# A nanobody against an actinomycete Ig-like domain

The target is an Ig-like domain-containing protein from Actinomycetes, possibly just one domain of it: MLNRAQFVRRTAATVAGVALAATGFGVAGALQANAAVTQPVAAPVAVKTITIKSDKATAKAWAKVSFSGKTTGIAKNTVVQVQRFENGKWVNFPATTKVTAKSTYSVWVQSGRVGVNKFRVLSAKTASAAVNVTITK

The starting binder is a 113-residue nanobody (VHH): EVQLVESGGGVVQPGGSLRLSCVASRINVKDYYMAWYRQTPGNQRDWLATIASGSGTLYADSVKGRFTVSRDNAKNTVYLQMNSLRPEDTALYYCRDMRKSYWGQGTLVTVSS

Folding the sequences together gives this model.
């Protein structure tokens, strides 16, 4: 075998990038065993976004705070994970929901940690901006 | 007063499974963080798992992958599914609303041959 080249000598990498889209027909390949074959251009990677708003900027300890927002490029039923900033790192908070058919989400949290708490949401490896919620006694 | 009643404990062999239940009254379990703890004699209570809004959960490293916390809002009940049980899981198990500082009687789990 080889050669990989042999069954396989396929290729025709054609990219929408710099040079390949227009030249797919002008390039003679070794395998055209018969023929020139252009590979499809890979589709652009879809942009994914997720927003966040909080219904409260300040809440008493253990009061509910609700986060909501909209997504782009994230499928219905994808998990939305709340995270809180703790000791220099974003850690998972025990609050999740799923993206709706309308590309929205809503989820609530409670915290007894007095002071400014930073929250965000993560979905499809895409994070929202952070929001601050000040928790009082 | 809010009441949380744990049940489902018993004696089981190593490698076995049990499901604990926590039935709540006077609160809706969907509206609060609910958690499971356990205690062995002479030790402090150890946190095991928390369930909050949606299906959001968090687990202690000692039980992650073996225990699953869940909730049935219609029955106002929180569950702890315990799989692959080990002798060191022998303890008194409690549920609680994360806002409260008091404990009920718990349910005893014994894992032994």
């Amino acid at each position: 075998m080889l050669n990989r080249a042999q069954f396989v000598r396929r290729t025709a990498a054609t990219v929408a990038g710099v040079a390949l889209a227009a030249t797919g027909f002008g390039v003679a390949g070794a395998l055209q065993a018969n023929a020139a074959v252009t590979q499809p251009v890979a589709a652009p990677v879809a942009v994914k976004t997720i927003t966040i708003k909080s219904d409260k900027a300040t809440a008493k300890a253990w009061a509910k705070v609700s986060f909501s927002g909209k997504t782009t490029g994230i499928a219905k039923n994808t998990v939305v994970q709340v995270q809180r900033f703790e000791n220099g790192k974003w850690v998972n908070f025990p609050a999740t929901t799923k993206v709706t058919a309308k590309s929205t989400y809503s989820v609530w949290v409670q915290s007894g940690r007095v002071g400014v708490n930073k929250f965000r949401v993560l979905s499809a490896k895409t994070a929202s901006a952070a929001v601050n919620v000040t928790i009082t006694k | 007063e809010v009441q949380l009643v744990e049940s489902g404990g018993g004696v089981v062999q190593p490698g076995g499974s049990l499901r604990l239940s926590c039935v709540a009254s006077r609160i809706n379990v969907k509206d609060y963080y609910m958690a499971w703890y356990r205690q062995t004699p002479g030790n402090q209570r150890d946190w095991l798992a928390t369930i909050a809004s949606g299906s959001g959960t968090l687990y202690a490293d000692s039980v992650k992958g073996r225990f699953t916390v869940s909730r049935d809002n219609a029955k106002n009940t929180v569950y702890l599914q315990m799989n692959s049980l080990r002798p060191e899981d022998t303890a008194l198990y409690y549920c609680r609303d994360m806002r409260k500082s008091y404990w009920g009687q718990g349910t005893l789990v014994t894992v032994s041959s």

The site combines the target's strand residues Thr96, Val107, Trp108 and Val109 with its loop residues Trp62, Lys64, Phe93, Pro94, Ala95 and Gln110. The binder's CDR1 supplies Asp31 and Tyr33, CDR2 lies along the target's Pro94 to Thr96 stretch, and Arg99 of CDR3 rests on the target's Trp62. Numbering runs sequentially along each chain and follows no antibody scheme.

Every structure and every effect on binding here is a computational judgment of a predicted interface, not a measurement. Each trial is compared with the incumbent, the best design so far.

## The binder loops around the target's Trp108

Trial 1 combines p.Tyr32Arg, p.Ser53Tyr and p.Arg99Asn, and computed binding goes down sharply. In the incumbent, the binder's Tyr32 grazes the target's Trp108 and Gln110, its Ser53 hydrogen-bonds to Thr96 and Trp108, and its Arg99 leans on Trp62. The variant cannot be placed reliably on the target, so no single replacement can be blamed.

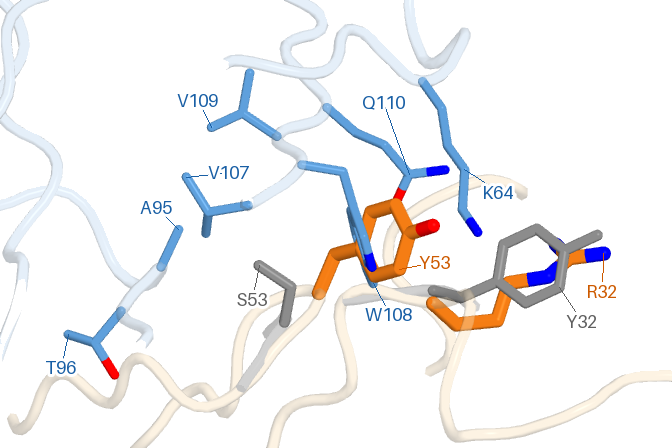
The replacements p.Ser53Tyr and p.Tyr32Arg, laid onto the incumbent's pose near the target's Lys64, Thr96, Trp108 and Gln110, with old side chains gray, new ones orange and target residues blue. Here and below, any dashes link polar atoms that lie close in one sampled model; the text follows the consensus of the predictions, so the two can differ.

Trial 2 makes p.Ser53Gly alone, and computed binding again drops steeply, with no dependable model of the complex. The binder's Ser53 pairs its backbone with that of the target's Thr96, while its side chain sits against Trp108 and hydrogen-bonds to that residue's backbone. Glycine could still make the first bond, which suggests that the small polar side chain matters in its own right.

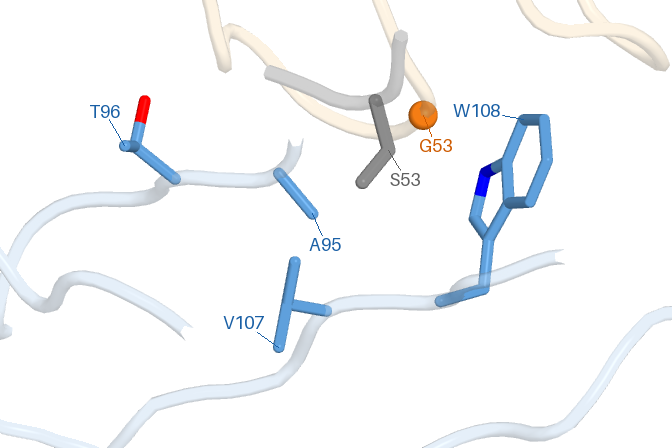
The replacement p.Ser53Gly beside the target's Ala95, Thr96, Val107 and Trp108.

With p.Lys30Gly in trial 3, computed binding goes down. Lysine and glycine alike only brush the target's Trp108. The binder even gains hydrogen bonds, from its Asp31 backbone to the target's Lys64 and from its Tyr33 to the backbone of Pro94. These contacts do not explain the decline, a reminder that extra bonds need not mean a better design.

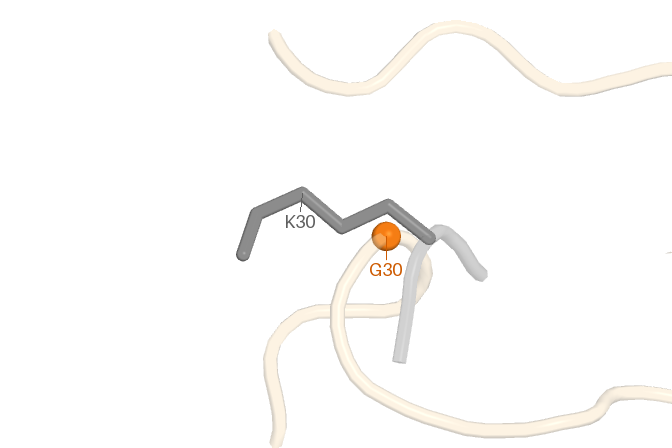
The replacement p.Lys30Gly, with no target residue close enough to be drawn.

Trial 4, p.Tyr33Phe, lowers computed binding. The binder's Tyr33 spans the target's Phe93, Pro94, Trp108, Val109 and Gln110, and hydrogen-bonds to Gln110 through both its backbone and its hydroxyl. Phenylalanine lacks that hydroxyl and also lets go of Pro94, while the binder's Gly56 loses its bond to the target's Thr96. New contacts from the binder's Asp31 to Lys64 and its Ser53 to Ala95 apparently do not compensate.

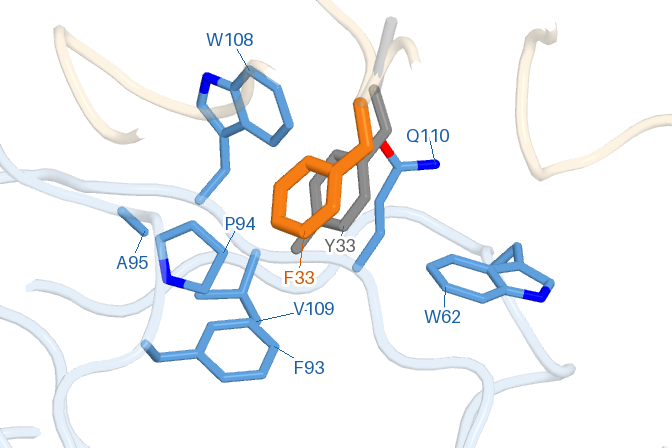
The replacement p.Tyr33Phe among the target's Trp62, Phe93, Pro94, Trp108, Val109 and Gln110.

## CDR1 and CDR2, from Lys64 to Thr96

Trial 5 introduces p.Lys30Arg, p.Gly54Tyr and p.Leu58Ser, and computed binding falls a long way. All three original residues make only glancing contact with the target: Lys30 with Trp108, Gly54 with Thr96, and Leu58 with Asn92 and Pro94. Even so, the predicted arrangement becomes uncertain, and this trial cannot say which replacement is responsible.

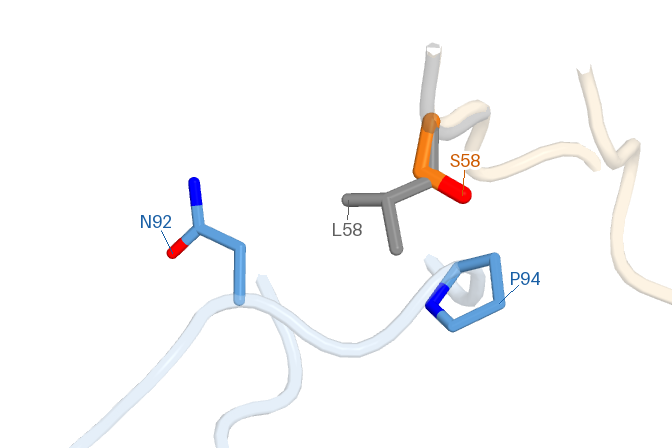
The replacement p.Leu58Ser, laid onto the incumbent's pose beside the target's Asn92 and Pro94.

In trial 6, p.Lys30Leu brings a large drop in computed binding. A flexible, charged side chain on the binder becomes a branched hydrophobic one, and no trustworthy pose remains. The lysine's faint contact with the target's Trp108 offers little explanation for so large an effect.

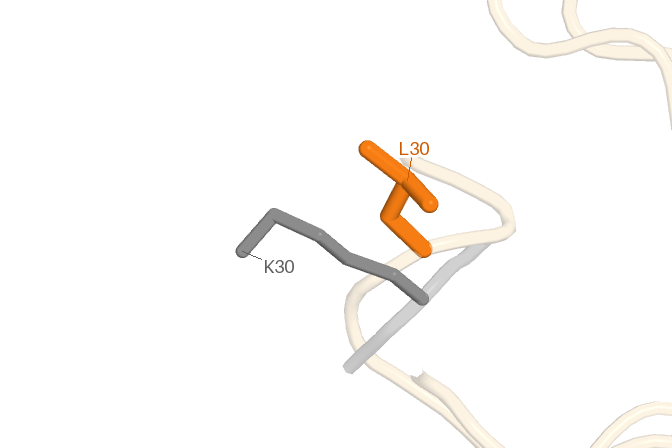
The replacement p.Lys30Leu, with no target residue near enough to appear.

Trial 7 takes p.Gly54Tyr by itself, and computed binding goes far down, again without a settled pose. This replacement is therefore enough to produce a loss like that of trial 5. The binder's Gly54 hardly meets the target's Thr96, but it lies between Ser53 and Ser55, which both bond to that residue. A side chain here may crowd or reshape the turn.

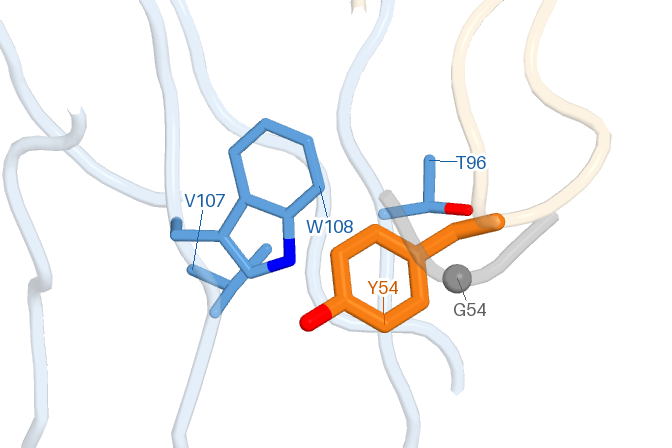
The replacement p.Gly54Tyr near the target's Thr96, Val107 and Trp108.

Trial 8 makes p.Ser53Leu, and computed binding declines heavily. The complex is too uncertain for new contacts to be read. Leucine is bulkier than serine and has no side-chain group that can bond to the backbone of the target's Trp108. Since glycine also fares poorly, binder position 53 seems to need both small size and a hydroxyl.

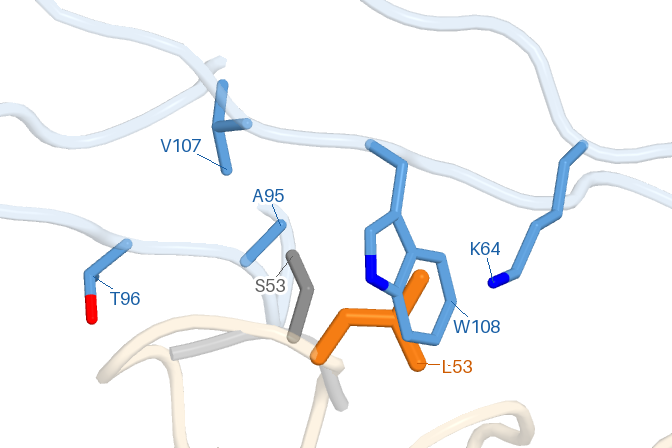
The replacement p.Ser53Leu, laid onto the incumbent's pose by the target's Lys64, Thr96, Val107 and Trp108.

Together, p.Asp31Gln, p.Tyr32Val and p.Thr57Ile send computed binding sharply down in trial 9. Neutral glutamine cannot reproduce the salt bridge between the binder's Asp31 and the target's Lys64. The binder's Tyr32 and Thr57 only skim the target, the former at Trp108 and Gln110, the latter at Pro94. The missing charge is one possible cause, but it is not isolated, and the variant has no reliable pose to inspect.

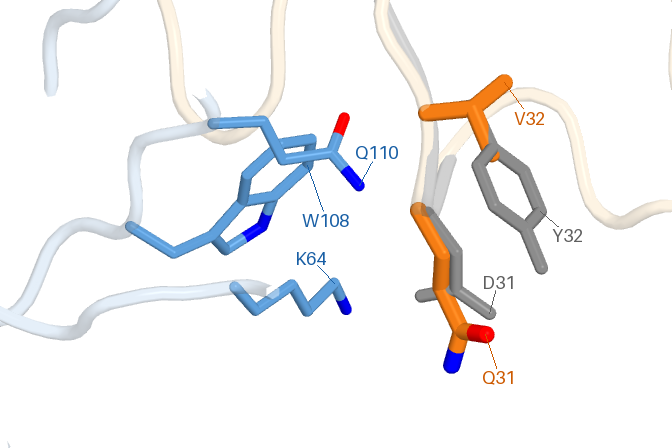
The replacements p.Asp31Gln and p.Tyr32Val, laid onto the incumbent's pose near the target's Lys64, Trp108 and Gln110.

Trial 10 is p.Gly54Ser, and computed binding goes down by a wide margin. Even a small side chain next to the target's Thr96 leaves the binder's placement in doubt, so tyrosine's bulk is probably not the whole story. Glycine can adopt backbone angles that other residues resist, and this turn may depend on them. The starting design remains the incumbent.

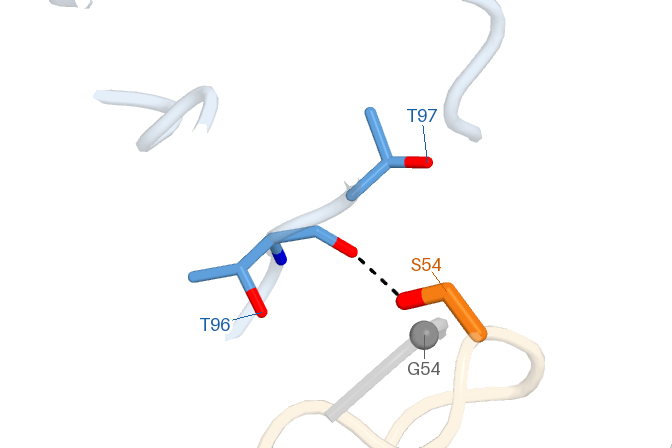
The replacement p.Gly54Ser next to the target's Thr96 and Thr97.

## The surface around the target's Pro94

Trial 11 is p.Ala52Gly, and computed binding goes up substantially. The binder's Ala52 rests against the target's Pro94, whereas glycine scarcely reaches it. The neighboring Ser53 now forms a backbone-to-backbone hydrogen bond with Pro94 and nestles against Ala95. The binder's Asp31 also gains a backbone bond to the target's Lys64, while its Ser55 gives up a side-chain bond to Thr96. Removing the methyl group plausibly lets CDR2 lie closer along the target's backbone. This design becomes the incumbent.

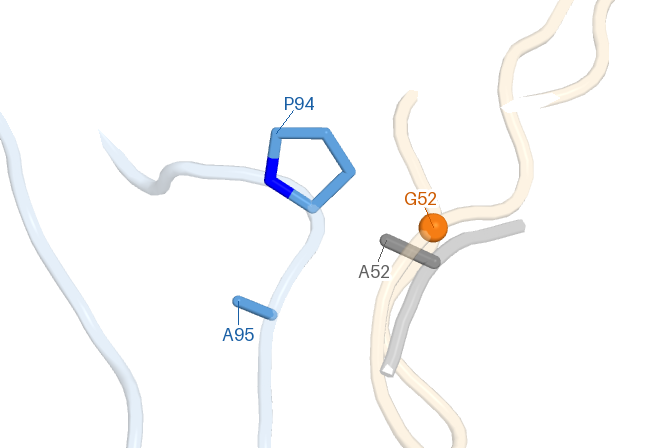
The replacement p.Ala52Gly beside the target's Pro94 and Ala95.

On that background, trial 12 makes p.Tyr33Gly, and computed binding goes down. The backbone bond to the target's Gln110 survives, but all of the ring's packing disappears. In the binder's CDR2, Ser53 loses its bond to the target's Pro94, and Ser55 and Gly56 lose theirs to Thr96. The binder's Tyr32 picks up contact with Lys64 and its Gly54 bonds to Thr96, evidently too little to make up the difference.

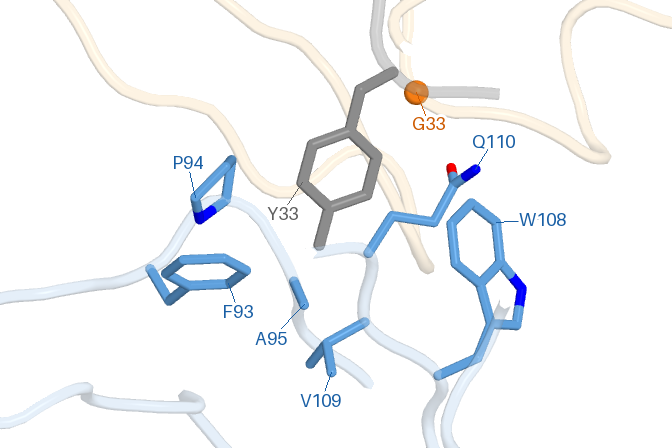
The replacement p.Tyr33Gly facing the target's Phe93, Pro94, Trp108, Val109 and Gln110.

Computed binding also decreases with p.Tyr33His in trial 13. The smaller ring keeps contact with the target's Phe93, Trp108 and Gln110 but leaves Pro94 and Val109. Backbone bonding to the target's Thr96 again shifts from the binder's Ser55 and Gly56 to Gly54. All three substitutes for Tyr33 lose both the Pro94 packing and the Gly56 bond, suggesting that tyrosine's full reach helps keep CDR2 seated.

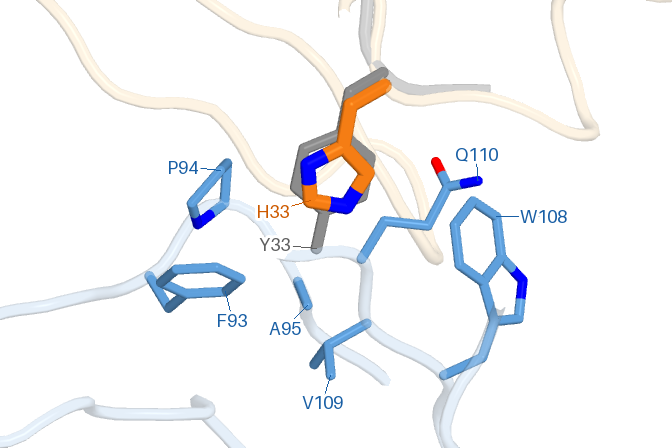
The replacement p.Tyr33His among the target's Phe93, Pro94, Trp108, Val109 and Gln110.

Trial 14, p.Leu58Glu, raises computed binding. In the incumbent, the binder's Leu58 lies against the target's Asn92 and Pro94, and glutamate retains only Pro94. The binder's Tyr33 gains a hydrogen bond to the Pro94 backbone, while its Thr50 leaves Pro94 and its Ser53 loses one bond to Trp108. Glutamate may suit this edge by packing with its methylene groups while its charge stays in water, though the contacts do not clearly account for the gain. It joins Gly52 in the new incumbent.

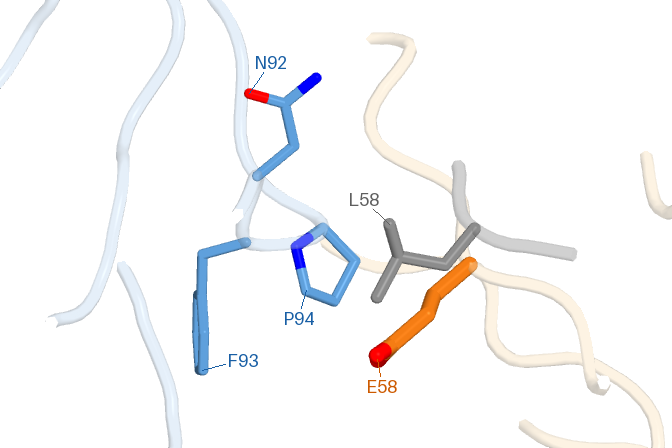
The replacement p.Leu58Glu by the target's Asn92, Phe93 and Pro94.

## CDR3 at the target's Trp62, and the neighboring loops

Trial 15 combines p.Gly52Lys, p.Gly56Leu and p.Met98Leu, and computed binding goes down steeply, leaving no credible pose. In the incumbent, the binder's Met98 lies on the target's Trp62 and bonds to it through its backbone, while the two glycines pass lightly over the Pro94 to Thr96 stretch. Crowding there would fit the earlier preference for glycine over alanine at position 52, but the three effects cannot be separated.

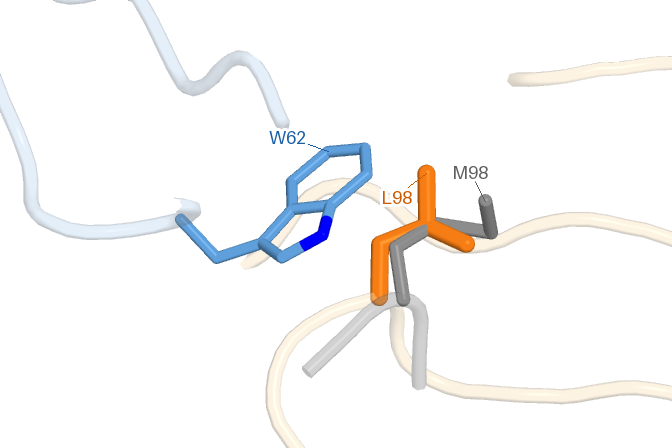
The replacement p.Met98Leu, laid onto the incumbent's pose at the target's Trp62.

Trial 16 combines p.Lys30Gly, p.Tyr32Arg and p.Arg99Pro, and computed binding goes up, so all three are kept. The binder's Gly30 brushes the target's Trp108 as lysine does. Its Arg32 gives up tyrosine's packing on Lys64 and just reaches Trp108 and Gln110, while its Pro99 preserves the contact with Trp62. Proline rings often stack well on tryptophan and can stiffen a loop, but no replacement can be credited individually. Since p.Lys30Gly alone lowers computed binding in trial 3, its effect either depends on context or is outweighed here.

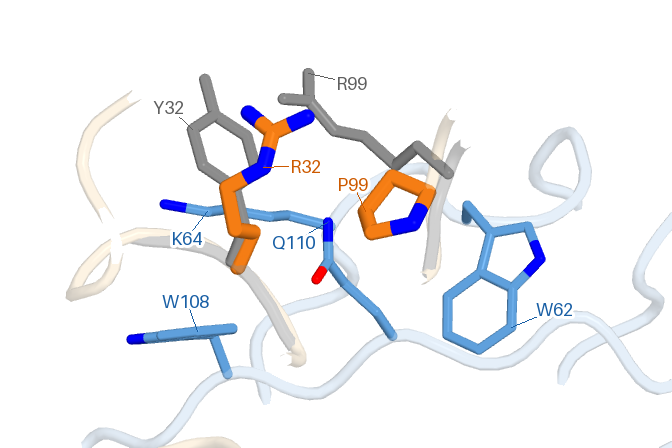
The replacements p.Tyr32Arg and p.Arg99Pro with the target's Trp62, Lys64, Trp108 and Gln110.

## The whole interface

The best design overall comes from trial 16 and carries p.Lys30Gly, p.Tyr32Arg, p.Ala52Gly, p.Leu58Glu and p.Arg99Pro. Its computed binding is far above that of the start, and its interface is predicted with confidence.

Its sequence is: EVQLVESGGGVVQPGGSLRLSCVASRINVGDRYMAWYRQTPGNQRDWLATIGSGSGTEYADSVKGRFTVSRDNAKNTVYLQMNSLRPEDTALYYCRDMPKSYWGQGTLVTVSS

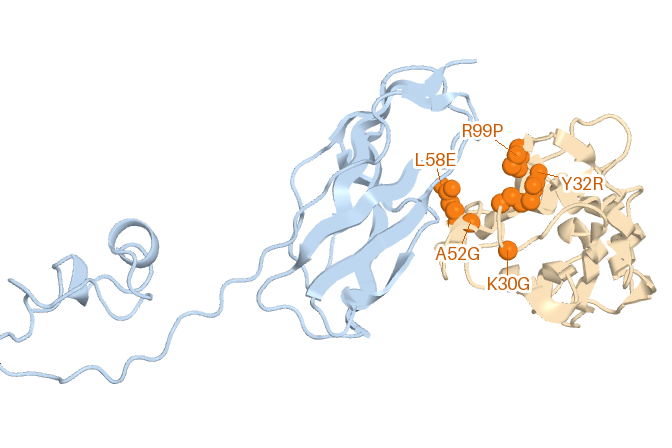
The whole final complex, with the target pale blue, the binder pale orange and the side chains that differ from the start shown as orange spheres.

The predictions favor a binder with one broad aromatic anchor and a compact, closely fitted CDR2. The anchor is Tyr33, which in the final model touches the target's Trp62, Phe93, Pro94, Trp108, Val109 and Gln110 and hydrogen-bonds to Pro94 and Gln110. In CDR2 they favor glycine at 52 and 54, flanking a serine at 53 that bonds to the backbones of the target's Pro94, Thr96 and Trp108. The binder's Ser55 and Gly56 add backbone bonds to Thr96.

At the edges, glutamate is preferred to leucine at binder position 58, beside the target's Pro94. The binder's Met98 and Pro99 offer nonpolar surface to Trp62, and its Asp31 holds Lys64 through a backbone bond, although none of those three is tested alone.

The predictions argue against trimming Tyr33, exchanging Ser53 for glycine or a bulky residue, adding side chains at 52 or 54, and placing leucine at 30. They also discourage treating a lightly contacting position as free to change, since Gly54 hardly touches the target yet tolerates neither replacement tried.